Biochemist: A phenylalanine sits in one loop of this site, with a tryptophan and a valine in neighbouring loops. The target is a phospholipase/carboxylesterase/thioesterase domain-containing protein from Cyanobacteriota.

Its sequence: MHHRIVLLHGWGADADDLRPVGDALADEHPSLLDVICLSAPEARPEASGRQWYDLFPPRWDRVPEAVALLRRRLLDLADSDHPLEKTVLMGFSQGGAMSLDSGCSLPLAGVISCSGYPHPDWQPPQHHPPVLLLHGSGDPVVPVTAMESIWERLQGDRRQRVTFQDGHTIPHAALLPMQNFLGSVL

The starting 68-residue minibinder: MSSKNSLTGKGAAERMLEEARETARRILRELREAIERGDEERAREVAKELRKYFEDNKDIVAEALKEV

Predicted structure:
């Protein structure tokens, strides 16, 4: 059984943006950790970078389709060497919202959302995998109250949260909580 | 200190905040143009779009919309 982490970048970035996070986690993981950075399917019309769905303005009506597509991609990635039960899904920002909505209904080892938000009307299934929420208390893009909204929807025996004194980012301080989470679920 | 010591997500806030402001300005420009040409039906449609945009973004990029 091989361990894996799948990384979902934020709006306007690309698959390489979270590579440093994946590499740092793999360096500290006690077993081989396969790192996969997925690129969002849509290009921004007149700029570099990619998106999971339009956010300016938000096309909330397209979220179910975007989530279904991502679930299919995750199922297609899994095999006997890297089963979903040995895979953690992590996302940042828009990718955080995607990781929660797509991942909580899959038999994943765990889900990590950093600076994420709940999609409208999203409710995780009762038996969702363990979830770690990470958020900057001064986030000017996604207010920390979005994390609090997610928190209230998660089962108390399989949820953890950490806030840090920062904005819309993944700080080095997030590494230890993520390492500890990986150790507990993988 | 802590904002300078990040692994990734650098520039994400600025990128999203800038795009949110640009979108609001585009909608406002469209509203102004409809009013100037007397297209009352279009002006009403665009005003609805603008209100929806602020409502849909109240929990995302709220800081950027304060400046528009």
């Amino acid at each position: 059984m091989h361990h894996r982490i799948v990384l979902l970048h934020g709006w306007g970035a690309d698959a390489d943006d979270l590579r440093p996070v994946g590499d740092a986690l793999a360096d500290e993981h006690p077993s081989l950790l396969d790192v996969i950075c997925l690129s969002a399917p849509e290009a921004r019309p007149e700029a570099s970078g990619r998106q999971w769905y339009d956010l300016f303005p938000p096309r909330w009506d397209r979220v179910p389709e975007a989530v279904a597509l991502l679930r299919r991609r995750l199922l297609d990635l899994a095999d006997s060497d890297h089963p979903l039960e040995k895979t953690v899904l992590m996302g940042f920002s828009q990718g955080g919202a995607m990781s929660l909505d797509s991942g909580c209904s899959l038999p994943l080892a765990g889900v990590i959302s950093c600076s994420g938000y709940p999609h409208p009307d999203w409710q995780p299934p009762q038996h969702h995998p363990p979830v770690l929420l990470l958020h900057g208390s001064g986030d000017p893009v996604v207010p920390v109250t979005a994390m609090e909204s997610i928190w209230e929807r998660l089962q108390g025996d399989r949820r953890q949260r950490v806030t840090f004194q920062d904005g819309h980012t993944i700080p080095h301080a997030a590494l230890l909580p993520m390492q500890n989470f990986l150790g507990s679920v993988l | 200190m802590s904002s300078k010591n990040s692994l990734t997500g650098k520039g994400a806030a600025e990128r999203m905040l800038e795009e949110a402001r640009e979108t609001a300005r585009r909608i406002l420009r469209e509203l102004r143009e409809a009013i100037e040409r007397g297209d009352e039906e279009r002006a009403r449609e665009v005003a609805k779009e603008l209100r929806k945009y602020f409502e849909d973004n109240k929990d995302i990029v709220a800081e950027a919309l304060k400046e528009v």

Structural biologist: The binder lays its first helix over those residues, F56, W11 and V141, while its N-terminal loop follows target T169 to H172. All structures and outcomes here are computed predictions, not measurements.

Biochemist: Is A13I predicted to hold the target more firmly than the starting design?

Structural biologist: No, far less firmly. A13, in the first helix, just grazes target V141 and H168. The mutant cannot be placed reliably, so crowding by the branched isoleucine is only a guess.

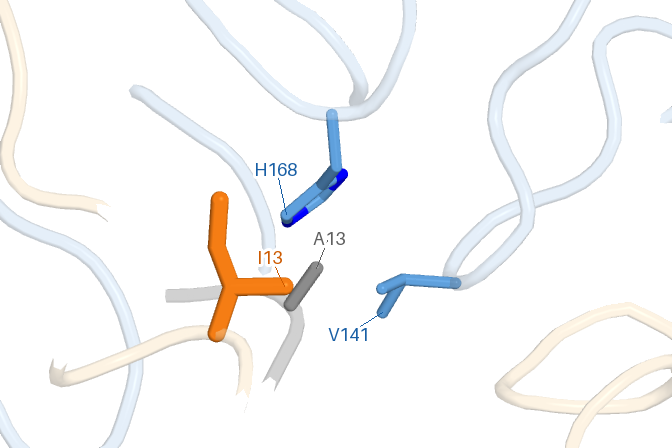
A13I beside target V141 and H168, with the old side chain gray, the new one orange and target residues blue. Here and below, any dashes link polar atoms that lie close in one sampled model; the text counts only contacts that most of the models share.

Biochemist: After A13L, should the binder attach better?

Structural biologist: No, it is predicted to attach far less well. Leucine branches farther from the backbone, yet it too yields no dependable pose, suggesting that the trouble goes beyond isoleucine's shape.

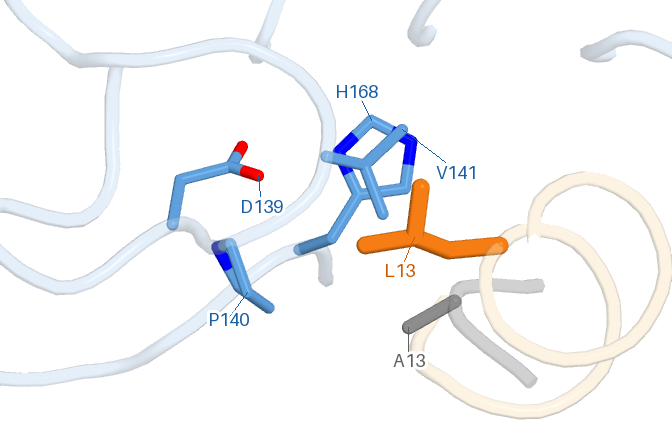
A13L laid onto the earlier pose, near target D139, P140, V141 and H168.

Biochemist: I need a binder at least as good as the running best. Does T8K clear that bar?

Structural biologist: No, its predicted binding falls short. In the N-terminal loop, T8 hydrogen-bonds to target D17 and T169 and rests against L18, V21 and I170. Lysine makes a salt bridge to D17 and reaches target F92, but those hydrogen bonds and the V21 contact disappear. The charge pair apparently cannot repay that loss.

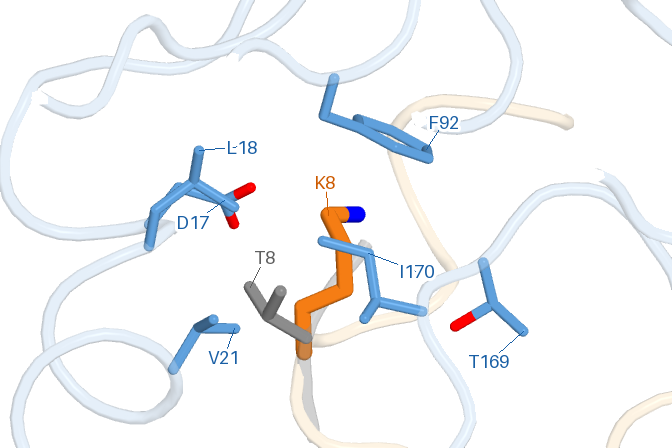
T8K among target D17, L18, V21, F92, T169 and I170.

Biochemist: Characterise the binding outcome of N57M.

Structural biologist: Predicted binding improves, making this the running best. N57, in the second helix, only brushes target L55 and P58, whereas methionine settles against F56 and P58. A flexible, nonpolar side chain probably suits those rings better than a polar amide.

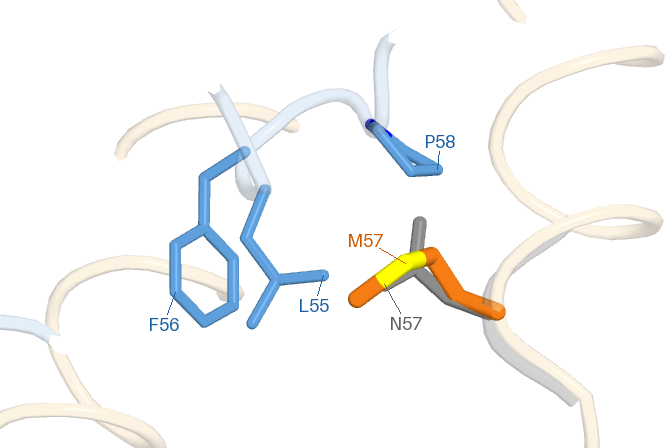
N57M beside target L55, F56 and P58.

Biochemist: Does L7T+T8K give a firmer modelled hold than the running best?

Structural biologist: No, a looser one. Binder L7 nestles against target V21, H172 and L175 and pairs its backbone with I170. Threonine loses all of that, the lysine lies against target D17 and P20, and binder N5 and S6 lose hydrogen bonds. The loop seems to lose its anchor, though L7T cannot take sole blame, since T8K also hurts alone.

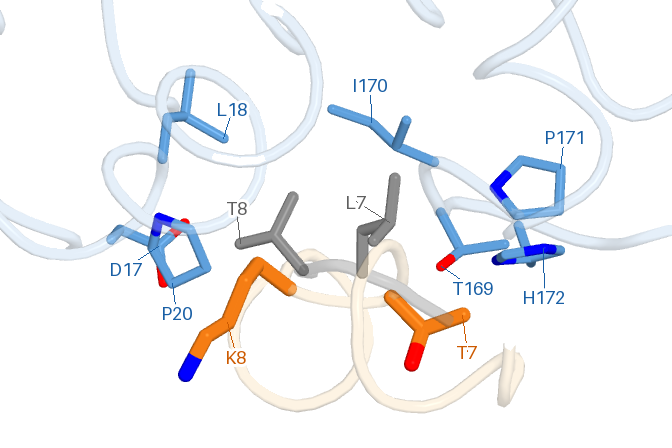
L7T+T8K near target D17, P20, T169, I170 and H172.

Biochemist: Does the binder attach better after L17Q?

Structural biologist: No, it is expected to attach about as before, so leucine stays. Both side chains lean on target V141 from the first helix, suggesting that this contact tolerates a polar tip.

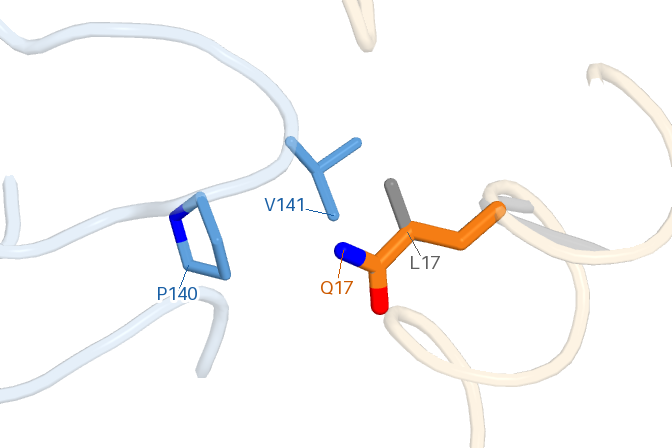
L17Q beside target P140 and V141.

Biochemist: Is S2N at least as good as the running best?

Structural biologist: Yes, it matches it in the prediction, but is not kept. Serine, near the binder's N-terminus, scarcely reaches target D166, and asparagine finds no lasting partner, so little seems at stake.

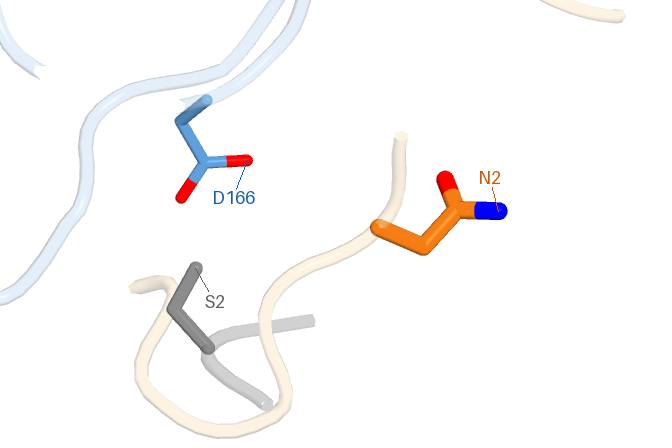
S2N near target D166, with the old binder laid onto the new pose.

Biochemist: How would you characterise A13F?

Structural biologist: Predicted binding is impaired. Phenylalanine presses on target P140, V141 and H168, where alanine hardly makes contact. Touching more of the target need not mean fitting it better, and this spot may be too tight for a ring.

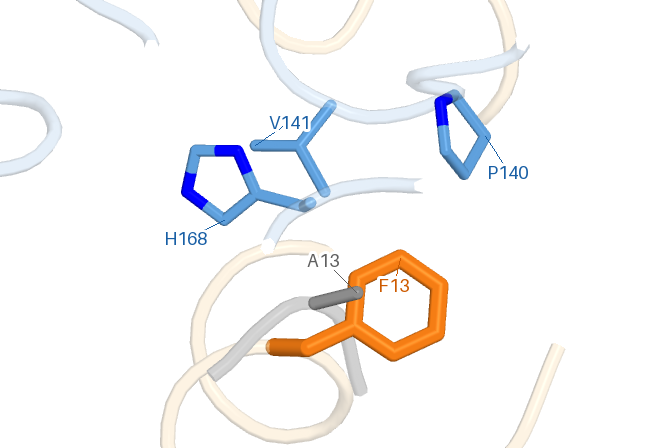
A13F beside target P140, V141 and H168.

Biochemist: I'm curious whether E19A+D59F leaves the target bound more firmly.

Structural biologist: Yes, more firmly in the prediction, and both replacements join the running best. In the first helix, alanine gives up E19's salt bridge to target R44 but still meets W11 and F56. In the loop after the second helix, D59 only skims target P143, while phenylalanine spreads over P118, T145, A146 and S149. Binder I60 also gains contact with target L55 and F56. Burying the ring is a plausible cause, but neither replacement is tested alone.

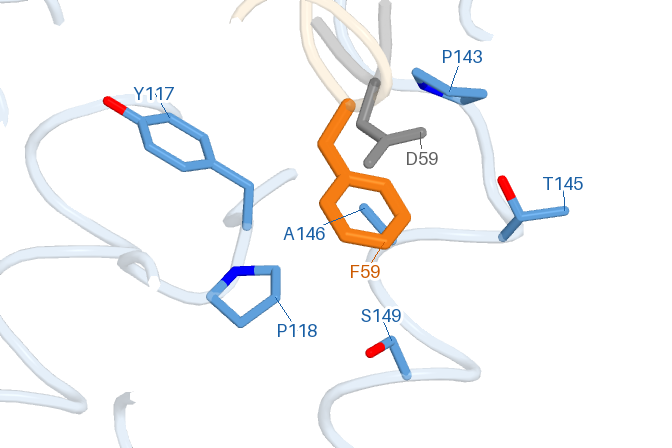
D59F among target Y117, P118, P143, T145, A146 and S149.

Biochemist: With G9S, is the predicted attachment better?

Structural biologist: No, about the same, and glycine stays in the N-terminal loop. Serine turns a glancing contact with target D17 into hydrogen bonds, but binder T8 loses its own bonds to D17 and engages target F92 and T169. It looks like an even trade.

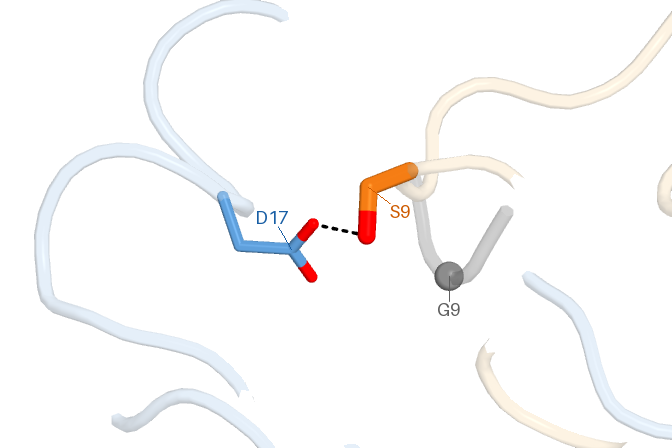
G9S near target D17, with the old binder laid onto the new pose.

Biochemist: Does R15Q+R26I meet the standard of the running best?

Structural biologist: Yes, its computed binding is level, so neither first-helix replacement is adopted. Glutamine swaps R15's like-charge encounter with target R44 for a hydrogen bond but loses contact with W11, effects that may cancel. Binder R26 hardly reaches target P57, and isoleucine makes no consistent contact.

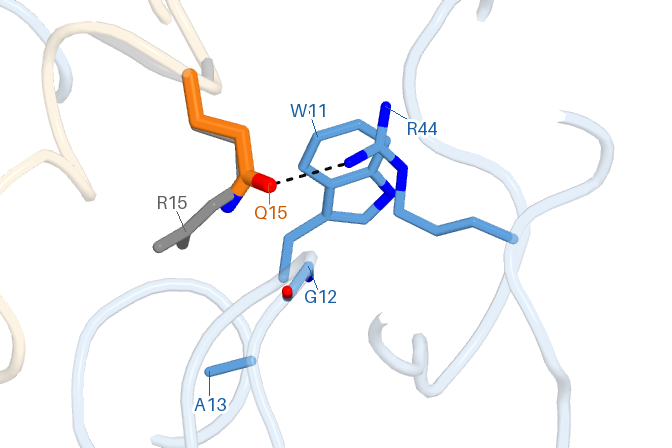
R15Q beside target W11, G12, A13 and R44.

Biochemist: What is the binding outcome of R37A?

Structural biologist: Predicted binding is essentially unchanged, and arginine remains. Neither side chain engages the target from this first-helix position. Contacts shift around binder T8, with no evident consequence.

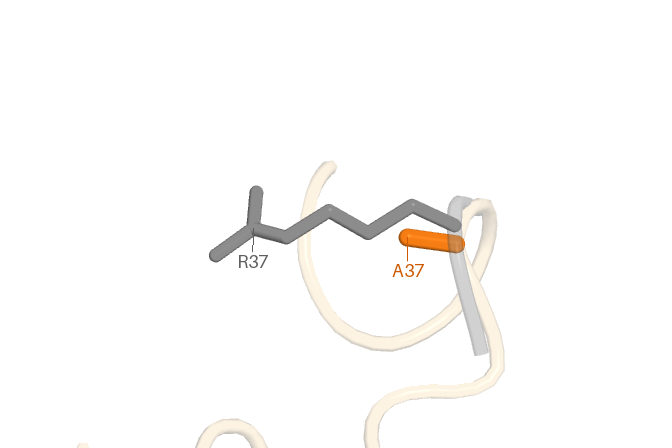
R37A, with no target residue close enough to be drawn.

Biochemist: Would A13Y hold the target more firmly than the running best?

Structural biologist: No, the modelled hold is weaker. Tyrosine lies against target P140 and V141, while binder R15 loses its packing with target W11 and R44. Every larger residue tried in place of binder A13 does worse, which suggests limited room, although the contacts don't explain why the aromatics cost less than leucine or isoleucine.

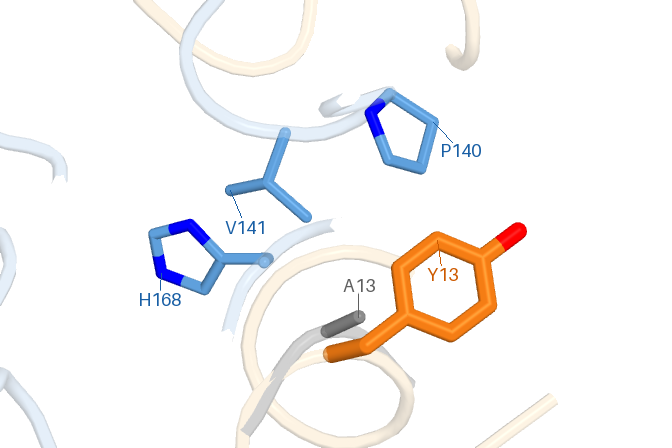
A13Y beside target P140, V141 and H168.

Biochemist: After V61A, does the binder attach better than before?

Structural biologist: Yes, it is predicted to attach better and becomes the running best. This loop residue makes a backbone hydrogen bond with target V141 either way, and elsewhere binder S6 gains packing against target T169. A smaller side chain may let the loop settle more easily, but the contacts show no clear cause.

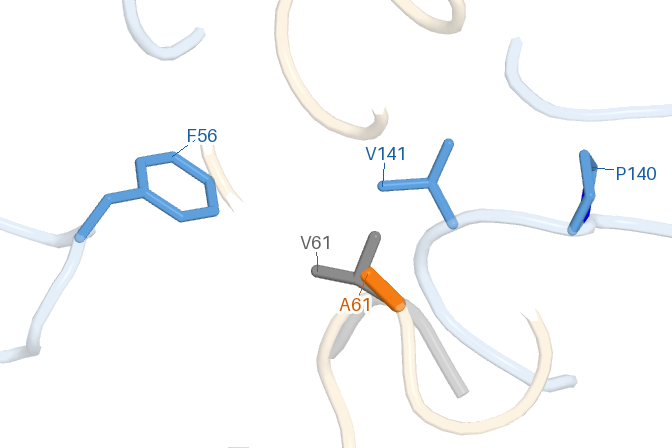
V61A beside target F56, P140 and V141.

Biochemist: Does A62P clear the bar that mutant sets?

Structural biologist: Yes, it surpasses it in predicted binding and is carried forward. Alanine, at the start of the third helix, has no stable target contact, whereas proline rests on target P143. Proline also restricts the backbone and often suits a helix's first turn, so it may steady the neighbouring hydrogen bond.

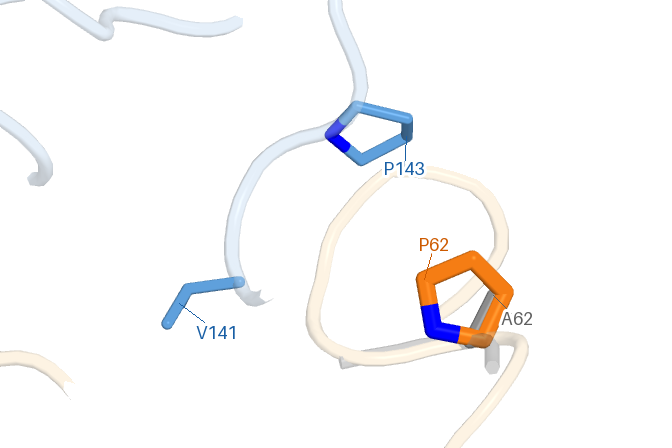
A62P beside target V141 and P143.

Biochemist: Characterise the effect of K4P.

Structural biologist: Computed binding is about the same, so lysine stays. In the N-terminal loop, K4 only grazes target H172, and proline makes no persistent contact, so this side chain probably contributes little.

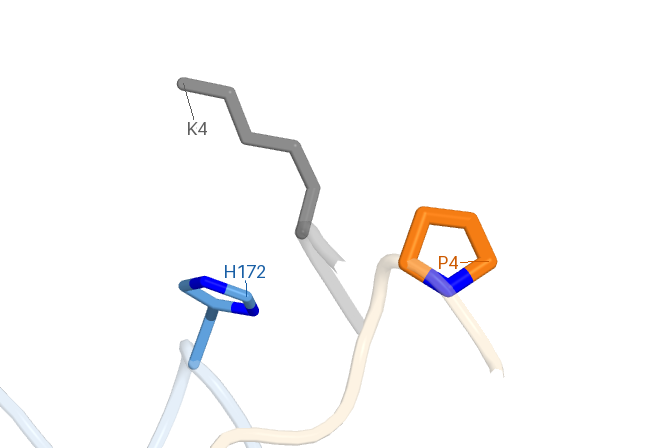
K4P near target H172.

Biochemist: Which design is best overall?

Structural biologist: The one carrying E19A+N57M+D59F+V61A+A62P. It is predicted to bind far better than the start, with a confidently modelled interface.

Its sequence: MSSKNSLTGKGAAERMLEAARETARRILRELREAIERGDEERAREVAKELRKYFEDMKFIAPEALKEV

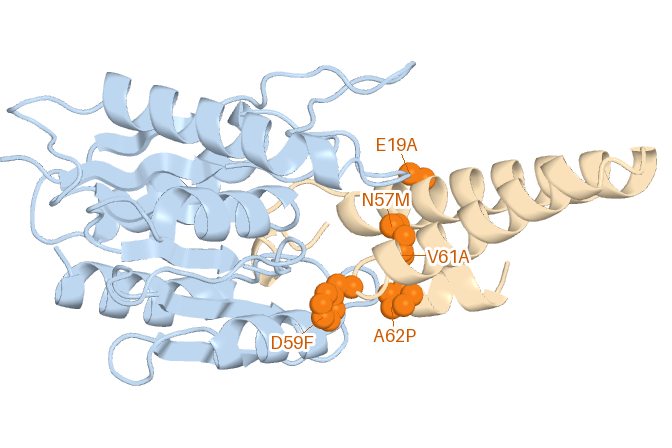
The whole final complex, with the target pale blue, the binder pale orange and side chains that differ from the start as orange spheres.

Biochemist: What does this target want from a binder?

Structural biologist: The predictions favor a largely nonpolar face over target W11, F56, P58 and V141, supplied by binder M16, A19, A20, Y53, M57 and I60. Of these, only methionine at 57 has its benefit shown in isolation. An aromatic at binder 59, covering target P118, T145, A146 and S149, is favored together with alanine at 19.

They also favor backbone hydrogen bonds on either side of that face. Binder N5 and L7 pair with target H172 and I170, with the leucine filling a hydrophobic patch and threonine preferred to lysine at binder 8. On the other side, a small alanine at 61 pairs with target V141, followed by a proline against target P143.

The things to avoid are bulk at binder 13, facing target V141 and H168, and replacements that strip the N-terminal loop of its packing and hydrogen bonds. Added salt bridges or hydrogen bonds bring no predicted gain here when they displace existing contacts.